The surface covered by this nanobody was a largely nonpolar patch on a bacterial DUF2268 domain-containing putative Zn-dependent protease. It was built from helical methionine, leucine and alanine side chains and the tryptophan that ends the chain, with polar residues alongside.

Target sequence: MHEVHHCLRMAGPGYGWTLGEALVSEGLAGQFVAHLLGSAAEPWERAFSLEALQTAPVPMGELEARYYDHSAWFFGTGDKPRWLGYALGYQMVGRWLASVGEPGVEAWLNVSAQEVMAAGLKEGLLSW

Starting nanobody sequence: EVQLVESGGGLVQAGGSLGLSCSASGLTFSNDHNGWYRQAPGKQREFVARIAFGTVTDYADTVKGRFTISRDNAKNTVYLQMNSLKPEDTAVYYCSSKYFSGPEYWGQGTLVTVSS

In silico complex, binder last:
């Protein structure tokens, strides 16, 4: 189901090129599965609570990187906690969902990474 | 090639209002965040307001509730509405734009004078 969302989104905005776009793509895939199936978040999506992420917000400028250490962000090699990217993306999309209510299928497939990141910034998951 | 041009500065009495604008050429706002900064004579430049994604705003405590930043993407213009002006708001106001992965750009500034 996670991969089904990725495939459908490839017909629209795609996975993206920046760290922020990757975080959002993974977060949308995870939240889409949770809402479609009514399932609990996966261990990597719930690795950090919303409140924990809000204590150490990620600088917004880092999300613009086209060249970033994917292994560090998603698997915890180097200086990042394990699964930070999955958890952050999941929570940013969760804040977007809270702001819009019940999005239709088109919104799930086509929401811009910018709109999701705006929700993340507003809710203290990203910093200026 | 990128230029930011402020306008709307002038002389206004305390308690009055003034609207500043900053037009951009050579870029289209997208992931940019835009800011207004000010510098009074003999002081360091200080943060006033900023906007990201066209929707998320942040303000210095000294102006919160009195100033409003906004952005019109169709006009490629960022605005600062300044209400309840005080003599301590007297400064040269600069707009800024930090473009996607690029340098930060600054305007030349517009003078705002608030008389008592």
């Amino acid at each position: 189901m996670h991969e089904v969302h990725h495939c459908l989104r490839m017909a629209g905005p795609g996975y993206g090129w920046t760290l922020g776009e990757a975080l959002v793509s993974e977060g949308l895939a995870g939240q889409f599965v949770a809402h479609l199936l009514g399932s609990a978040a996966e261990p990597w999506e719930r690795a950090f609570s919303l409140e924990a992420l809000q204590t150490a917000p990620v600088p917004m400028g880092e999300l613009e990187a086209r060249y970033y250490d994917h292994s560090a962000w998603f698997f915890g090699t180097g200086d990042k906690p394990r699964w930070l990217g999955y958890a952050l993306g999941y929570q940013m999309v969760g804040r977007w969902l809270a702001s819009v209510g019940e999005p239709g299928v088109e919104a799930w497939l086509n929401v811009s990474a910018q709109e999701v990141m705006a929700a993340g910034l507003k809710e203290g998951l990203l910093s200026w | 090639e990128v230029q930011l041009v402020e306008s709307g500065g002038g002389l206004v009495q305390a308690g009055g209002s003034l609207g500043l604008s900053c037009s951009a050429s050579g870029l289209t706002f997208s992931n940019d965040h835009n800011g207004w900064y000010r510098q009074a004579p003999g002081k360091q430049r200080e943060f006033v307001a900023r906007i990201a994604f066209g929707t998320v705003t942040d303000y210095a405590d000294t102006v919160k509730g009195r100033f409003t930043i906004s952005r019109d993407n169709a006009k490629n213009t960022v605005y600062l509405q300044m209400n309840s002006l005080k003599p301590e708001d007297t400064a040269v106001y600069y707009c800024s734009s930090k473009y996607f992965s690029g340098p930060e750009y600054w305007g030349q500034g517009t003078l705002v004078t608030v008389s008592s």

Residues were numbered sequentially along each chain, without an antibody numbering scheme. At the start, the binder's CDR2 loop supplied most of the contact, with Phe53 against target Met60, Gln114, Met117, Ala118 and Leu121, and several neighbours against target Trp128. Each mutant was made from the baseline, the best design up to that point, and compared with it. All structures and binding effects here were computed, and none was measured at the bench.

## Mutant 1: A52V

With A52V, affinity for the target was predicted to decrease. In CDR2, Ala52 had rested against target Met60 and Trp128, whereas the valine mutant could not be placed reliably. Valine's two extra methyl groups may have needed more room than the site offered. Alanine stayed.

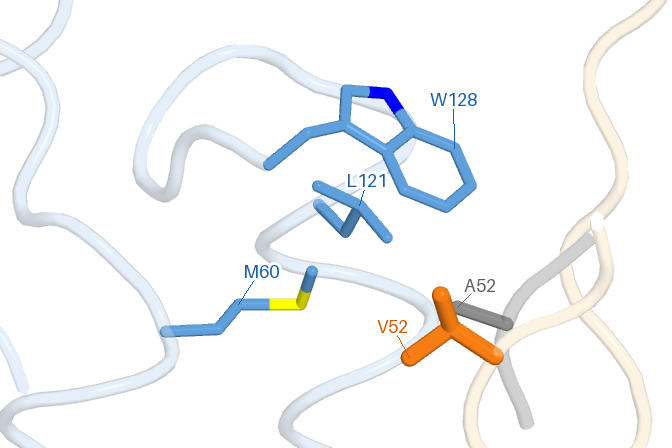
A52V is shown with the old side chain gray, the new one orange, and target Met60, Leu121 and Trp128 blue. Here and below, any dashes link polar atoms that lie close in one sampled model; some don't hold up in repeat predictions, and the text doesn't count them.

## Mutant 2: F100Y

F100Y left the binder holding the target about as tightly, by prediction. Phe100 in CDR3 had touched only target Glu64, while tyrosine, with its added hydroxyl, also reached Gly61, Glu62 and Ala65. Touching more residues brought no clear benefit, and the baseline was unchanged.

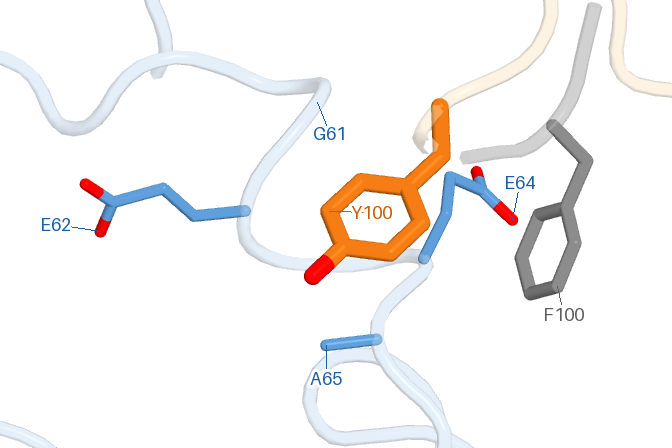
F100Y appears beside target Gly61, Glu62, Glu64 and Ala65, with the old binder laid onto the new pose.

## Mutant 3: H33I

H33I in the binder was expected to raise affinity. His33 in CDR1 had leaned on target Met60, and isoleucine kept that contact while adding target Trp128. A hydrocarbon side chain probably suited these greasy partners better than a polar imidazole ring. H33I entered the baseline.

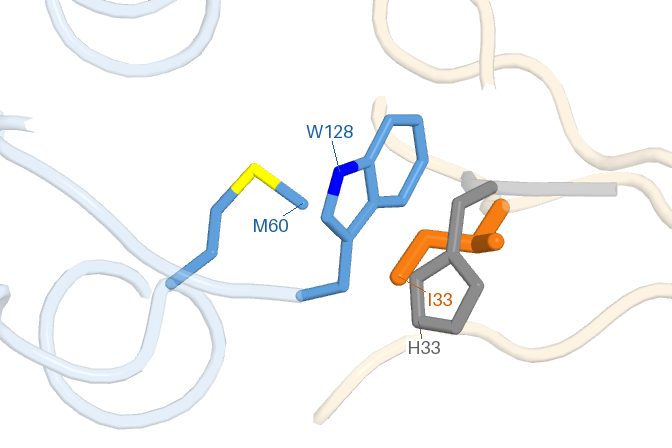
H33I is drawn with target Met60 and Trp128.

## Mutant 4: A52V with Ile33 present

In the A52V variant of the new baseline, predicted binding was far weaker. Ala52 had still lain against target Met60 and Trp128, and valine again gave no trustworthy bound structure. A loss in both backgrounds strengthened the inference that space here was tight, and alanine was retained.

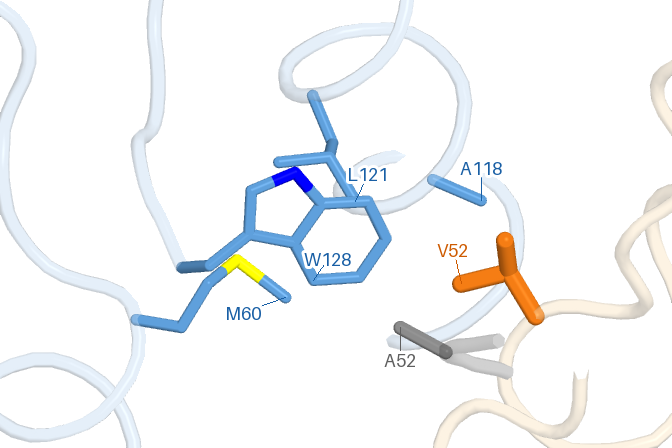
A52V is drawn among target Met60, Ala118, Leu121 and Trp128.

## Mutant 5: F100R

With F100R, computed affinity fell. Arginine might seem a natural partner for target Glu64, which the CDR3 phenylalanine had touched, but no salt bridge formed. It instead met target Ala65 and hydrogen-bonded to the backbone of target Tyr67. These contacts apparently did not repay the loss of the ring, and the mutation was dropped.

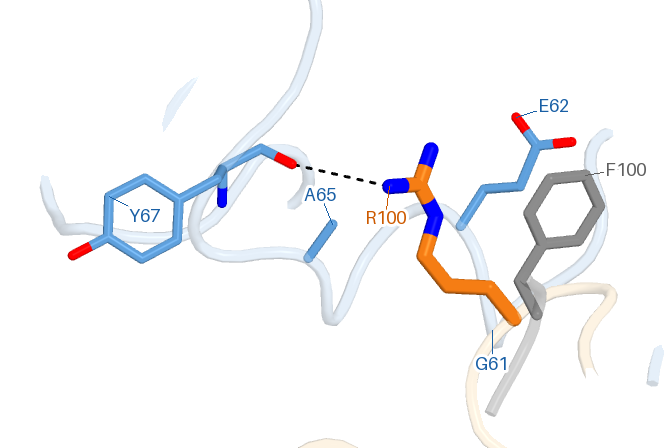
F100R appears with target Gly61, Glu62, Ala65 and Tyr67, the old binder overlaid on the new pose.

## Mutant 6: S101G

S101G was predicted to leave the binder gripping more tightly. Ser101 in CDR3 had made no consistent contact, but the glycine backbone hydrogen-bonded to target Glu64 and Arg66. Binder Lys98 also gained a salt bridge to Glu64, and binder Phe100 reached target Leu63 and Met117. In exchange, binder Ile33 lost target Trp128 and binder Phe53 lost target Leu121.

Glycine permits backbone angles and close approaches that other residues resist, which probably let the loop settle against the target. S101G was carried forward.

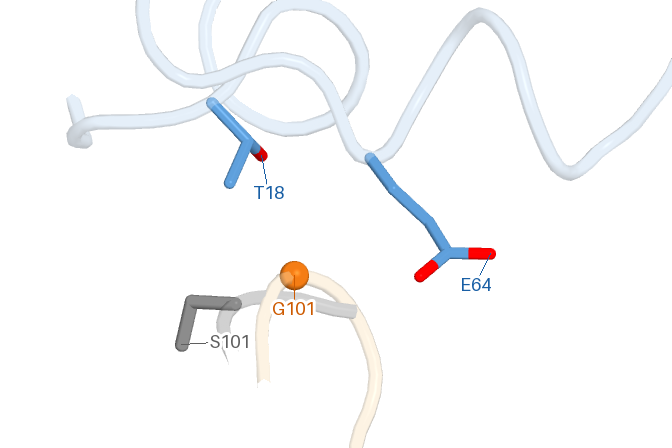
S101G is shown near target Thr18 and Glu64, with the old binder superimposed on the new pose.

## Mutant 7: D58I

D58I was expected to lower affinity. Both aspartate and isoleucine at this CDR2 position lay against target Trp128, so the contacts did not explain the loss. A more hydrophobic neighbour for a tryptophan was no guarantee of improvement, and Asp58 remained.

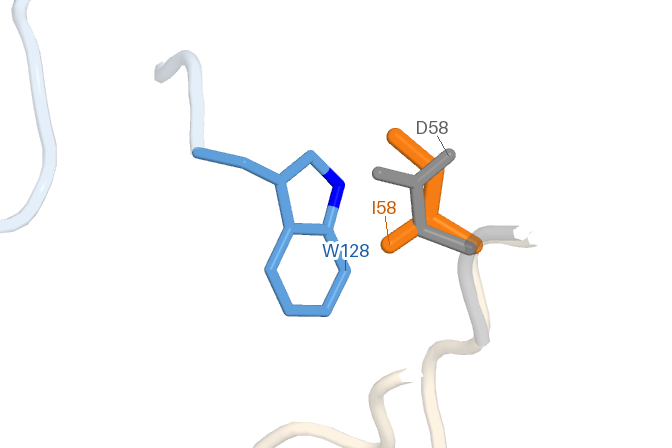
D58I is drawn beside target Trp128.

## Mutant 8: Y99K

In the Y99K variant, modelled binding was stronger than in the baseline. Tyrosine and lysine at this CDR3 position each only grazed target Glu64, leaving no clear explanation in the contacts. A positive charge near that acidic side chain may have helped from a distance. Y99K joined the baseline.

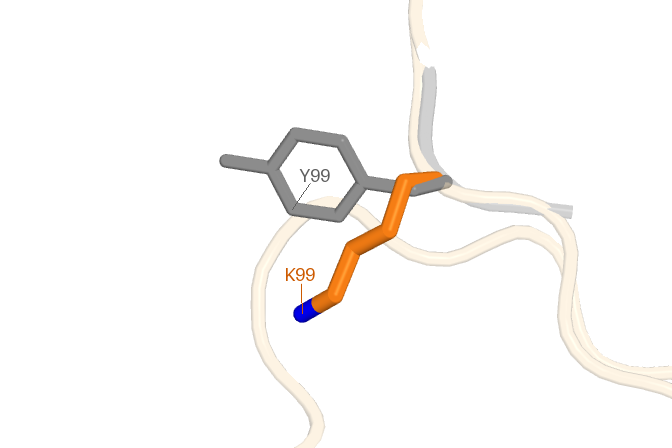
Y99K is shown with no target residue close enough to draw.

## Mutant 9: F100W

With F100W, predicted affinity increased. Binder Phe100 had contacted target Leu63, Glu64 and Met117. Tryptophan kept these, extended to target Met60 and Thr18, and formed a hydrogen bond with Thr18. Its indole offers a broader nonpolar face and an NH donor, a combination that probably suited a hydrophobic site with a polar edge. F100W was kept.

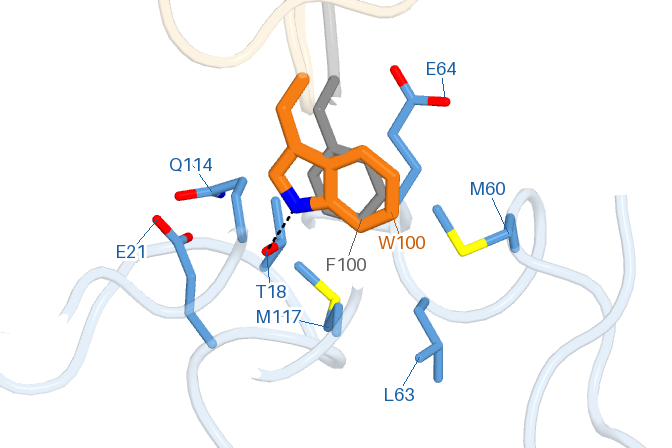
F100W is drawn among target Thr18, Glu21, Met60, Leu63, Glu64, Gln114 and Met117.

## Mutant 10: G102S

G102S left the binder much less tightly bound in the prediction. Gly102 in CDR3 had merely brushed target Glu64, and serine found no lasting partner. The larger changes lay next door: binder Trp100 lost its hydrogen bond to target Thr18 and its contact with Met117, while binder Gly101 lost its hydrogen bond to target Glu64. Gly102 probably supported the loop's shape, and it stayed.

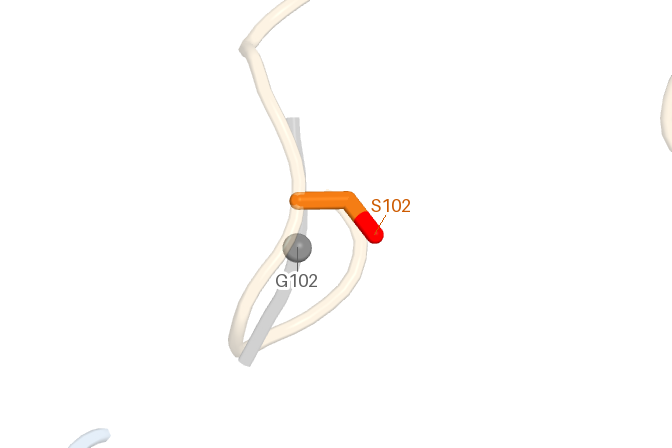
G102S is shown with the old binder laid onto the new pose and no target residue within drawing range.

## Mutant 11: F53Y

F53Y in CDR2 was expected to lower affinity sharply. Tyrosine preserved the ring's contacts with target Met60, Gln114 and Ala118 but lost Met117, and binder Trp100 parted from target Met60. A hydroxyl is costly to bury without a partner, and it may have disturbed the packing of both rings. The baseline kept Phe53.

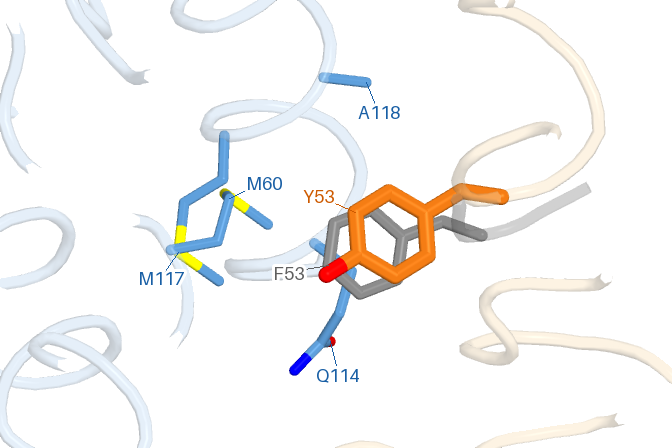
F53Y appears with target Met60, Gln114, Met117 and Ala118.

## Mutant 12: N31L

In the N31L variant, predicted binding was about as strong as in the baseline. Asn31 in CDR1 had rested on target Gln114, whereas leucine made no persistent contact. That interaction therefore seemed to contribute little. The mutation was not adopted.

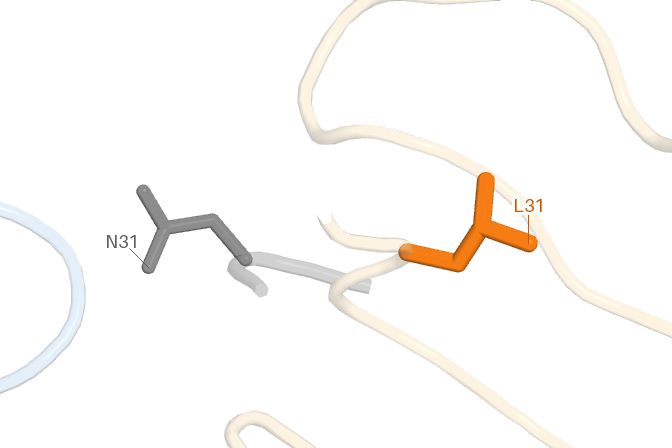
N31L appears with the old binder overlaid on the new pose and no target residue near enough to show.

## Mutant 13: W100Y

With W100Y, computed affinity dropped steeply. Tyrosine touched only target Gly61 and Glu64, giving up tryptophan's hydrogen bond to Thr18 and its packing against Thr18, Met60, Leu63 and Met117. Binder Lys98 and Gly101 lost their bonds to target Glu64, and binder Asn31 left target Gln114.

Binder Ile33 and Phe53 regained target Trp128 and Leu121, respectively, without making up the difference. The smaller ring apparently could not hold CDR3 in place, and Trp100 was retained.

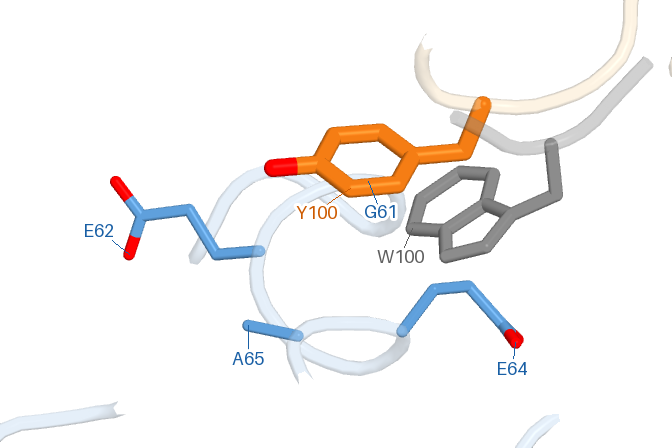
W100Y is shown with target Gly61, Glu62, Glu64 and Ala65, the old binder superimposed on the new pose.

## Mutant 14: G101D

G101D was predicted to loosen the binder's hold. Glycine's backbone hydrogen bonds to target Glu64 and Arg66 gave way to a glancing contact with target Gly61. The binder's Lys98 salt bridge disappeared, and its Trp100 lost target Thr18. Binder Trp100 and Phe53 now met target Leu121, and binder Ile33 met target Trp128. Adding a side chain probably shifted the loop, perhaps with some repulsion from Glu64. Glycine stayed.

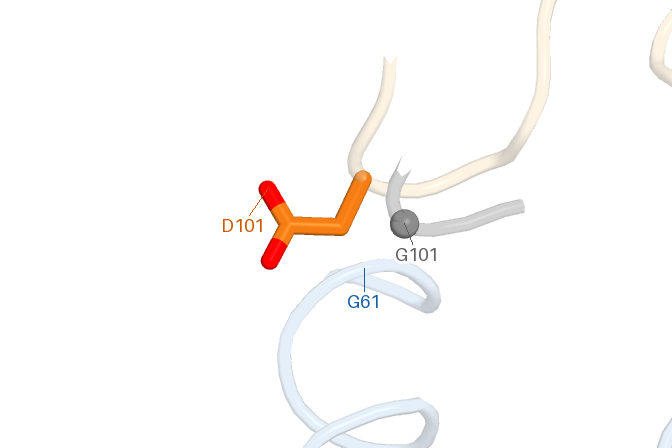
G101D appears near target Gly61, with the old binder laid onto the new pose.

## Mutant 15: T57V

T57V was expected to leave affinity essentially intact. Threonine and valine are similar in shape, and each only skimmed target Trp128 from CDR2. Exchanging a hydroxyl for a methyl seemed to matter little at such a marginal contact, and the baseline stood.

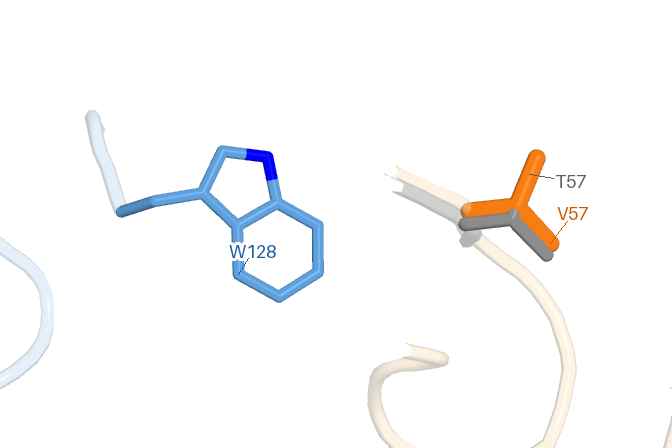
T57V is drawn with target Trp128.

## Mutant 16: N31D

In the N31D variant, modelled binding roughly matched the baseline. Aspartate lay against target Gln114 as asparagine had, despite its negative charge. Together with N31L, this suggested a tolerant CDR1 position. Asn31 was left in place.

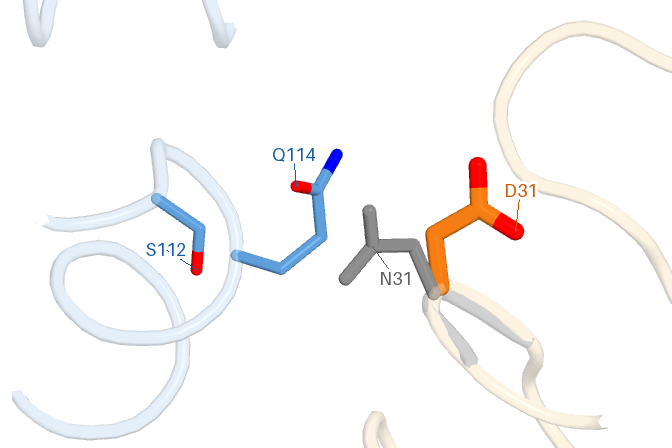
N31D is shown beside target Ser112 and Gln114.

## Mutant 17: G101S

With G101S, which restored the starting residue, predicted affinity decreased. Serine hydrogen-bonded to the backbone of target Gly61, replacing glycine's bonds to Glu64 and Arg66. The changes elsewhere repeated those of G101D, including the lost links from binder Lys98 to target Glu64 and from binder Trp100 to target Thr18. Since serine is neutral, the shared problem was more likely the presence of a side chain than its charge. Gly101 was kept.

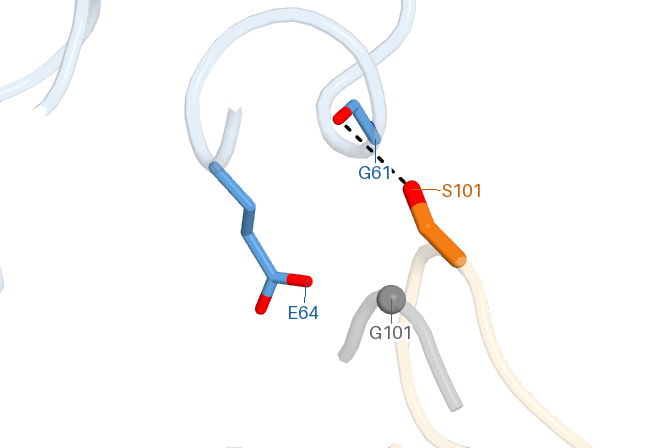
G101S appears with target Gly61 and Glu64, the old binder overlaid on the new pose.

## Mutant 18: F53H

F53H left the binder with a far weaker predicted grip. Binder Phe53 had nestled among target Met60, Gln114, Met117 and Ala118, but the histidine mutant had no dependable placement from which to read contacts. As with tyrosine, a more polar ring probably suited this patch poorly. The mutation was discarded.

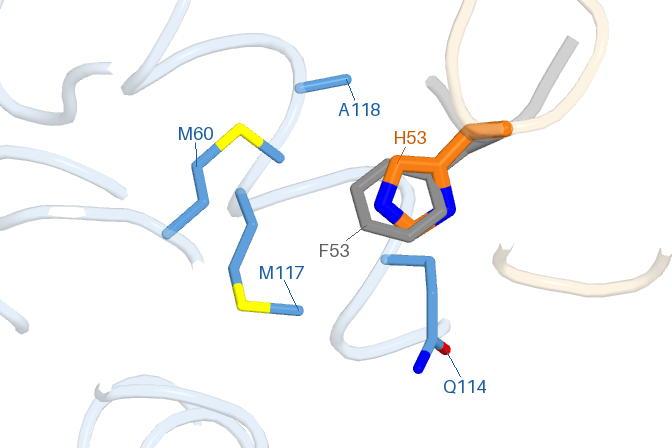
F53H is drawn among target Met60, Gln114, Met117 and Ala118.

## The final design and the target's preferences

The best design combined H33I, S101G, Y99K and F100W. It was predicted to bind far better than the starting nanobody, with moderate confidence in the modelled interface.

Final sequence: EVQLVESGGGLVQAGGSLGLSCSASGLTFSNDINGWYRQAPGKQREFVARIAFGTVTDYADTVKGRFTISRDNAKNTVYLQMNSLKPEDTAVYYCSSKKWGGPEYWGQGTLVTVSS

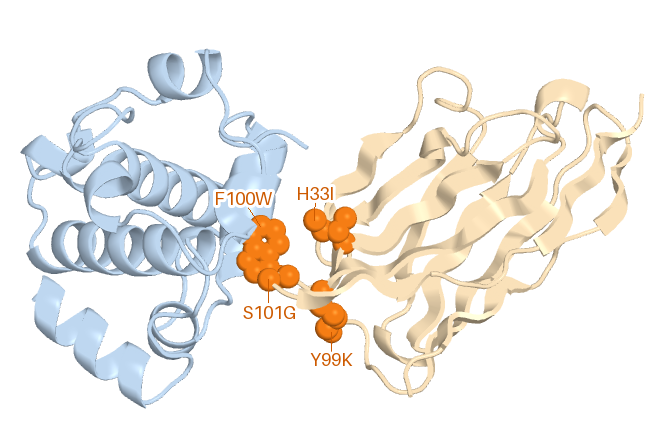
The whole final complex is shown with the target pale blue, the binder pale orange, and side chains that differ from the start as orange spheres.

The predictions favored two aromatic anchors on the binder, both against target Met60 and Met117. Position 53 did best with phenylalanine, and more polar rings were heavily penalized. Position 100 did best with tryptophan, which combined broad packing with a hydrogen bond to target Thr18. Tyrosine and arginine were poorer choices there.

They also favored glycine at binder positions 101 and 102, probably to preserve a CDR3 shape in which the backbone met target Glu64 and Arg66, alongside the salt bridge from binder Lys98 to Glu64. Elsewhere on the binder, they preferred nonpolar isoleucine at 33, small alanine over valine at 52 beside target Trp128, and, for less clear reasons, lysine at 99 and aspartate at 58. Positions 31 and 57 tolerated the mutations tried. The main things to avoid, by these predictions, were bulk at 52, polarity at 53, a smaller ring at 100, and side chains at 101 or 102.